The target is ribosomal RNA small subunit methyltransferase G from Herminiimonas arsenicoxydans.

Target sequence: MKAFDRPALTAILVEGARGLSLTLSEAQITKLIDYLALMVKWNSVYNLTAVRDPLQMVTQHLLDSLAAVSAFAGAKNVLDVGAGGGLPGIVLAIWAAEAEPEMRVSLIDTVHKKTAFLTQVKAELGLANVSVHTARVEQWNAPHKFDVITSRAFAELNDFVNWSGHLLDEGGEFIALKGVAPDTEVAHLPAGWKVREVRPLQVPTLQAERHLIFIERG

Starting minibinder sequence: QAPLTDEQVFRLMDKHLLSPGSDDDEDEEDTPEGRRRRRARYEALSPEKRAIVREILFDLFGPQ

Structure prediction before any mutation:
């Protein structure tokens, strides 16, 4: 098995971030690579992600999430539903600690091993802007509502908005991270919800389609 | 820093519903069968992977 090559992973991360017009601080870069190191360690004993190659983790996890961070500018309370291994939520929180210092990111998942991992990530990386919750989102009585609720690969859009909608601030929106444009899911959104925008993303070195789906009340 | 004993590992895995080598939620059962499955999965790990599990549990929860 190939060693965890920090200099090589860092070089790919920095080049990819530059391709996204993002200037990451040394602290942000270190935290992102340390996050991957924790993911590799956990994945060796707790199957957190199917992506096993650290080089692919930089592109398919870190750069994939970084491509979306500007969509969250100005949000104060963000909820990542079905947070899993922390994507996009951990990456967003690392970026936001410097770029959007008032932003708070809550991560929710039903699976105890996922939230235990996220708890260790929060502690090890010193992510003061992160909270981790083990619950079903549809039954969660959160202490406040959220301006943005986001998800990657959590559920089809219909279920996502139905299960999470009670947590969305008036005037807030959902941001769903999808691969291919989800035309059928968009057409079948429940009454009371509408797509504001379908935004294609270009993720450096990633050969797959990526889209952000912005959903608001209406 | 003394490593966790196997008994401490089993207690923490059961208390926090953490099962090595699992791909899904069914290993989070708080039942006698769930406890047996978690233990069996831990015991099937190589010594190196068991050490990683102990390190993770210690970092999260500390000794016993």

Every structure and binding outcome here is a computed prediction, with no experimental measurement behind it.

What do D24M and D27E do in the binder's loop, where Asp24 only grazes target Lys113 and Asp27 has no lasting contact?

The mutant is predicted to bind more tightly and becomes the working design. Met24 rests against target Asn47, Leu48 and Thr49 and hydrogen-bonds through the backbone to Lys114. Glu27 hydrogen-bonds to target Thr110 and forms a salt bridge with Arg136. Both longer side chains plausibly reach surface that aspartate cannot, though their contributions are not separated.

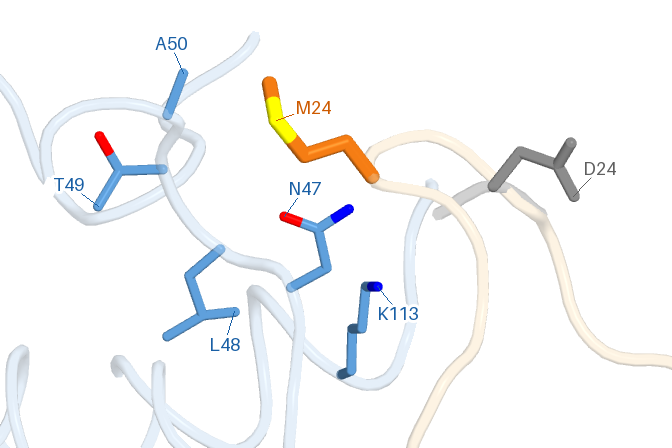
D24M near target Asn47, Leu48, Thr49, Ala50 and Lys113, with the old binder overlaid on the new pose (old side chain gray, new orange, target blue). Each close-up shows one of several predicted models, with close polar atoms joined by dashes; the discussion ignores those that don't recur across predictions.

How does the loop take S19R and D23E, given that binder Ser19 brushes target Tyr46 and Asp23 makes a backbone hydrogen bond to target Lys113?

This pair is predicted to diminish binding sharply. Neither new residue more than skims the target, and binder Met24 leaves target Asn47 and Leu48. Binder Ser22 also loses a hydrogen bond to Lys113, suggesting that the loop has been reshaped.

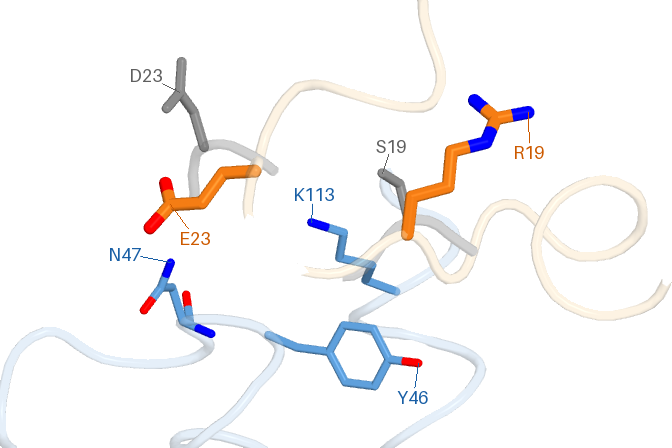
D23E and S19R with target Tyr46, Asn47 and Lys113.

What about S19N with D59Q? Asp59, in the binder's third helix, pairs with target Lys41 but lies near the like-charged Glu124.

By the model, the mutant is much less likely to bind. Asn19 still just brushes target Tyr46, and Gln59 makes no salt bridge. Binder Glu27 also loses its pairing with target Arg136. Any relief of repulsion seems to be outweighed, but either change could be responsible.

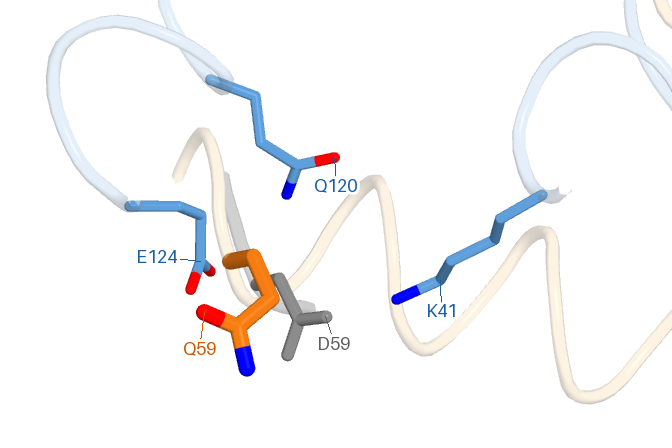
D59Q with target Lys41, Gln120 and Glu124.

Binder Leu18 nestles against target Tyr46, Lys113 and Ala116. What follows from L18F?

Much weaker binding is predicted. Phe18 keeps those partners and adds target Trp42, but binder Leu17 comes off target His112, and Met24 off target Thr49. The ring probably fits only by displacing the surrounding loop.

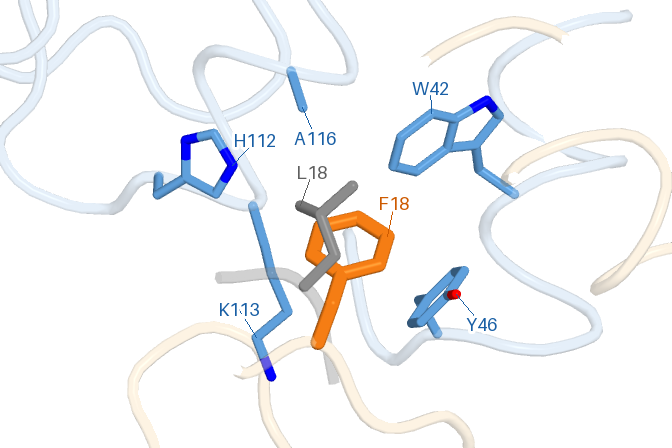
L18F with target Trp42, Tyr46, His112, Lys113 and Ala116.

In the binder's third helix, Glu55 forms a salt bridge with target Lys41, and Ile56 lies against target Trp42 and Tyr46. How do E55T and I56E fare?

They are predicted to be severely damaging. The model cannot place the binder with confidence, so new contacts are unknown. Removing a charge pair and pressing a carboxylate against aromatic rings could each be costly.

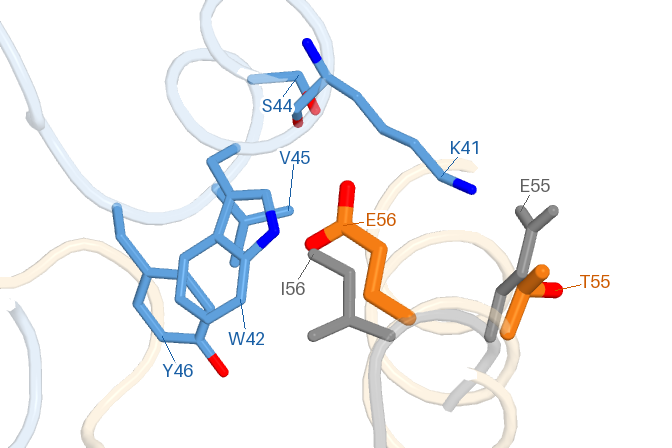
I56E and E55T with target Lys41, Trp42, Ser44, Val45 and Tyr46.

What happens with P20G and M24G, when binder Pro20 leans on target Tyr46 and Met24 covers target Asn47 through Thr49?

The changes are expected to hurt badly, and no reliable pose emerges. Glycine offers no side chain for packing and probably leaves the loop too flexible.

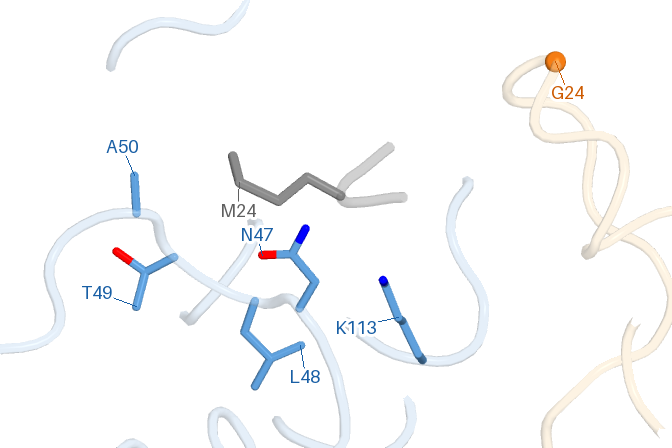
M24G near target Asn47, Leu48, Thr49, Ala50 and Lys113, with the mutant overlaid on the earlier design's pose.

Where do K49L and I56M lead? In the binder's third helix, Lys49 rests on target Val45, and Ile56 on target Trp42 and Tyr46.

This mutant is far less likely to bind, by the model, and its placement is too uncertain to show contacts. Both replacements are hydrophobic, so a nonpolar side chain alone does not seem to guarantee a fit.

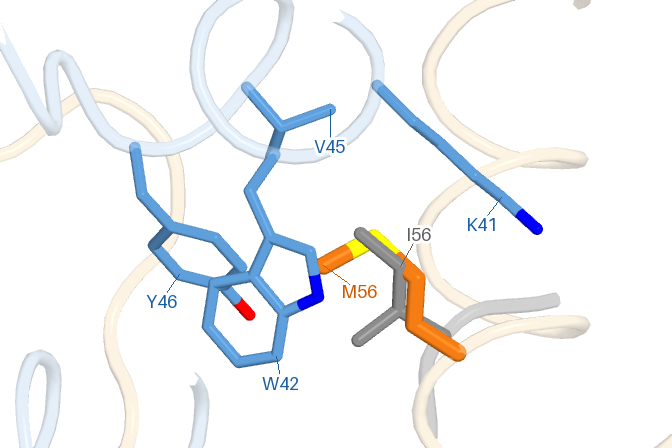
I56M with target Lys41, Trp42, Val45 and Tyr46.

How does L18I compare with the binder's leucine, which touches target Tyr46, Lys113 and Ala116?

It is predicted to boost binding and joins the working design. Ile18 sits against target His112 and Lys113, while binder Pro20 gains contact with target Val45. Branching close to the backbone may settle the loop without the crowding that phenylalanine seems to cause.

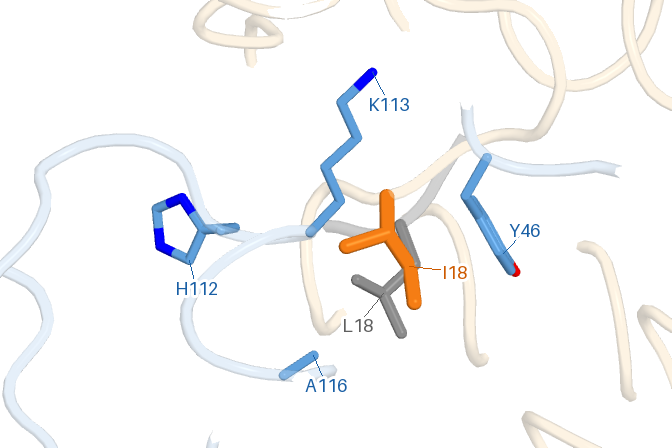
L18I with target Tyr46, His112, Lys113 and Ala116.

Met13 in the binder's first helix and Glu43 in its second have no persistent target contact. What is the effect of M13Q and E43L?

The pair is predicted to be advantageous, and both changes are carried forward. Neither new residue engages the target, and binder Asp59 even loses its salt bridge with target Lys41. The contacts do not explain the gain.

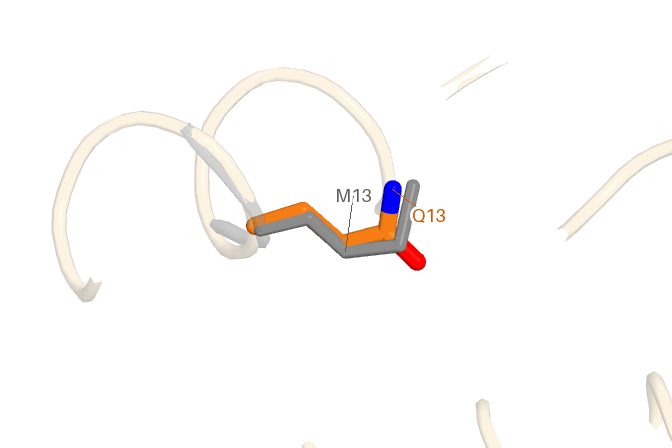
M13Q, with no target residue close enough to be drawn.

What does L17G do, given that binder Leu17 lies against target His112?

A steep drop in binding is predicted. Gly17 has no stable contact, binder Pro20 leaves target Val45, and binder Glu27 lets go of target Thr110 and Arg136. The leucine apparently helps position the whole loop.

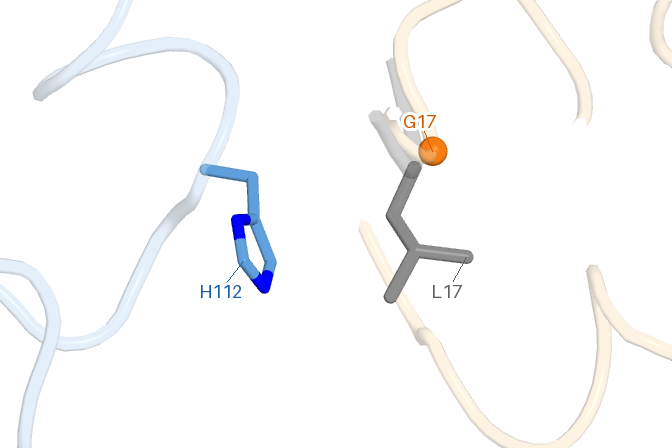
L17G with target His112.

Binder Glu27 bonds to target Thr110 and Arg136, while Ile52 in the third helix presses on target Lys41 and Val45. What comes of E27Q with I52Y?

Together they are expected to hurt considerably. Gln27 hydrogen-bonds to both partners but lacks the charge for a salt bridge, and Tyr52 only skims target Ser44 and Val45. Lost attraction, poorer packing or both may be the cause.

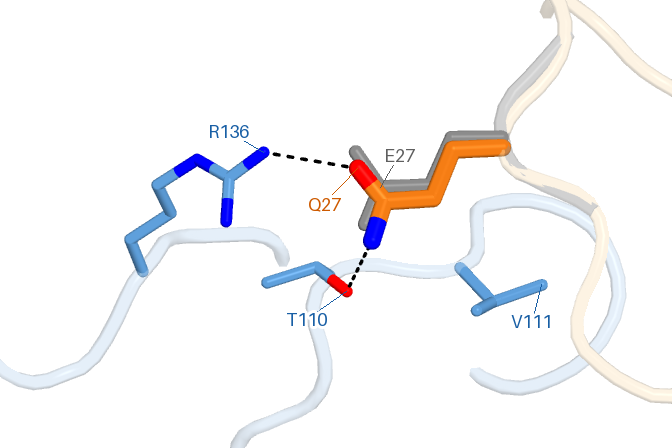
E27Q with target Thr110, Val111 and Arg136.

And S22Q with E27S? Binder Ser22 hydrogen-bonds to target Lys113 through both backbone and side chain, and Glu27 holds target Thr110 and Arg136.

The mutant is predicted to bind more weakly. Gln22 retains only the backbone bond, and Ser27 hardly reaches target Thr110 and Val111. Serine at 27 is presumably too short, as well as uncharged, to hold the arginine.

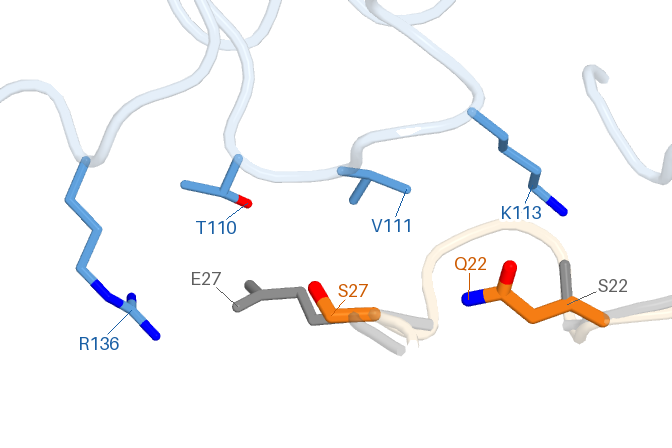
S22Q and E27S with target Thr110, Val111, Lys113 and Arg136.

How do D25L and L57H turn out, when binder Asp25 in the loop pairs with target Lys114 and Leu57 in the third helix grazes target Tyr46?

They are predicted to diminish binding greatly. His57 gains a hydrogen bond to Tyr46, but Leu25 makes no lasting contact, and binder Glu27 loses target Thr110 and Arg136. Removing the acid may unmoor this stretch, although the histidine could also contribute.

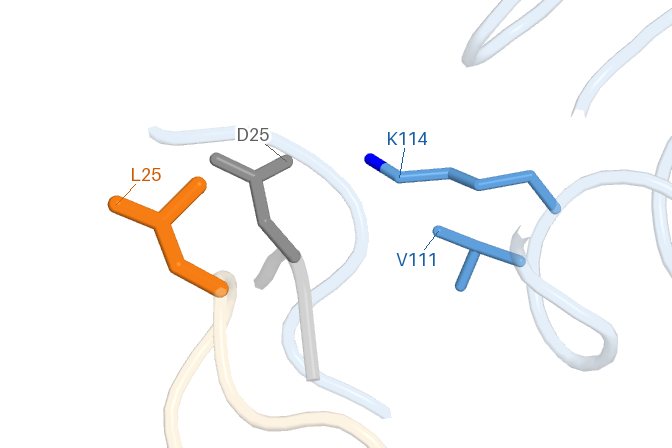
D25L with target Val111 and Lys114.

Consider L17I and D23V in the loop, where binder Leu17 touches target His112 and Asp23 has a backbone bond to target Lys113. What results?

Binding is predicted to be much weaker. Ile17 still meets His112, but Val23 loses the bond and the binder shifts, with Pro20 leaving target Val45 and Met24 leaving target Thr49. Branching near the backbone may suit these positions less than it suits position 18.

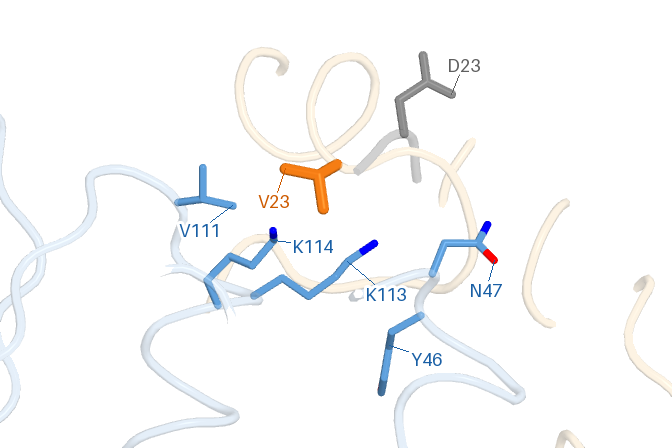
D23V with target Tyr46, Asn47, Val111, Lys113 and Lys114.

Binder Ser22 and Asp23 both hydrogen-bond to target Lys113. What if they undergo S22F and D23H?

The model makes this mutant far less likely to bind. His23 keeps its backbone bond, but Phe22 trades Lys113 for a backbone bond to target Asn47. Losing the serine hydroxyl and a negative charge beside the lysine are both plausible costs.

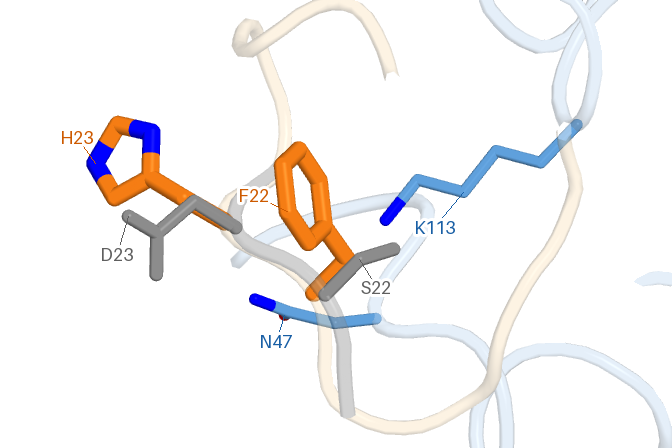
S22F and D23H with target Asn47 and Lys113.

What is the effect of P20I, with binder Pro20 lying across target Val45 and Tyr46?

The change is predicted to be highly damaging. Ile20 retains only Tyr46, and although binder Asp59 regains its salt bridge with target Lys41, that does not compensate. Proline's ring probably supplies a backbone shape that isoleucine cannot hold.

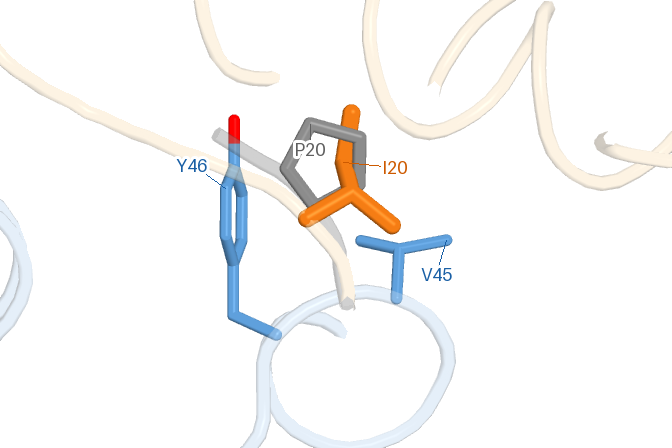
P20I with target Val45 and Tyr46.

How about P20E with M24G, replacing the binder residues that cover target Val45 and Tyr46, and Asn47 through Thr49, respectively?

Far weaker binding is expected. Neither replacement stays in contact, and backbone bonds vanish from binder Gly21 to target Val45 and from binder Ser22 to target Lys113. The loop seems to peel away without its nonpolar supports.

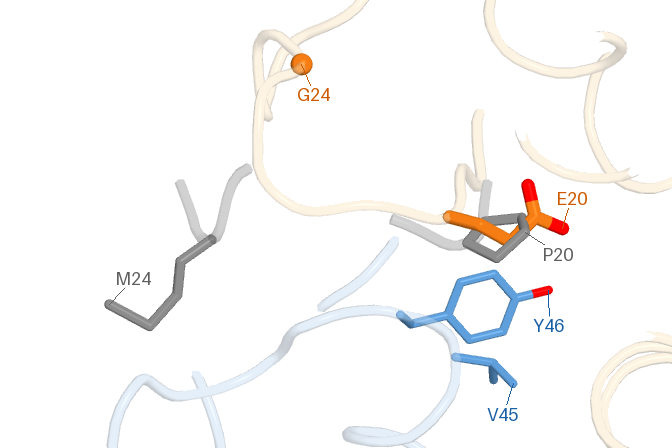
M24G and P20E near target Val45 and Tyr46, with the old binder overlaid on the new pose.

Binder Ile56 sits against target Lys41, Trp42 and Tyr46. What does I56F bring?

It is expected to hurt binding. Phe56 keeps those partners and adds target Val45 and Gln120, so the contacts alone do not explain the loss. The ring may fit less comfortably than compact isoleucine.

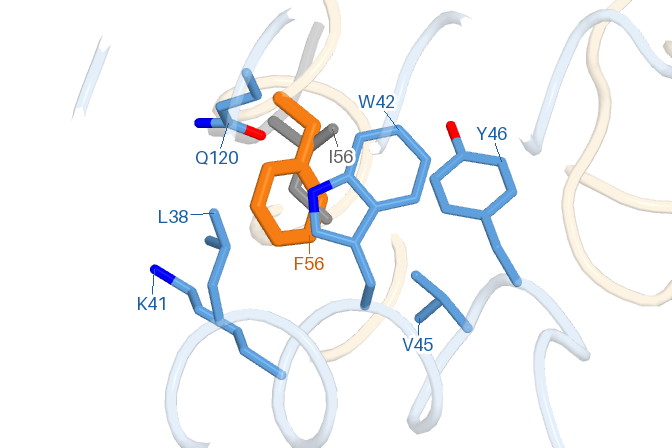
I56F with target Leu38, Lys41, Trp42, Val45, Tyr46 and Gln120.

The best design carries M13Q, L18I, D24M, D27E and E43L. It has a confidently modelled interface and is predicted to bind far more tightly than the starting binder.

Final sequence: QAPLTDEQVFRLQDKHLISPGSDMDEEEEDTPEGRRRRRARYLALSPEKRAIVREILFDLFGPQ

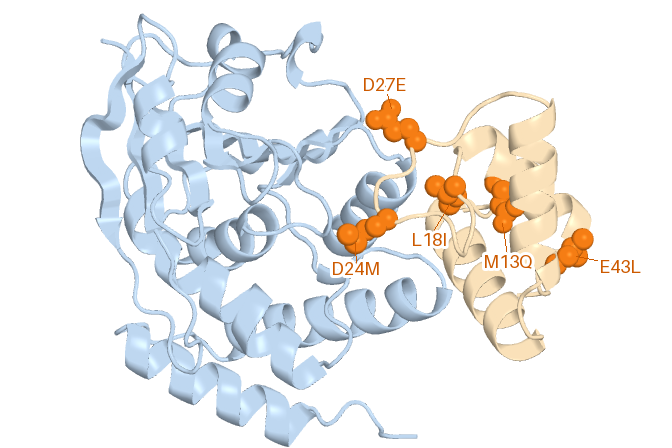
The final complex, with the target pale blue, the binder pale orange and side chains that differ from the start as orange spheres.

For this target, the predictions favor a precisely shaped loop beside a closely packed helix. In the binder's loop, they favor Leu17 and Ile18 against target His112, rigid Pro20 over target Val45 and Tyr46, and long, nonpolar Met24 across target Asn47 through Thr49. Small, polar Ser22 and acidic Asp23, Asp25 and Glu27 complement the basic surface formed by target Lys113, Lys114 and Arg136.

In the third helix, the favored design keeps aliphatic Ile52, Val53, Ile56 and Leu60 over the target patch around Trp42, Val45 and Tyr46, with binder Glu55 pairing with target Lys41. Many of these preferences rest on paired changes, and binder Val53 and Leu60 are untested.

The predictions argue against glycine at the loop's packing positions, replacing Pro20, removing the loop's negative charges, and phenylalanine at binder position 18 or 56, where touching more of the target accompanies weaker predicted binding.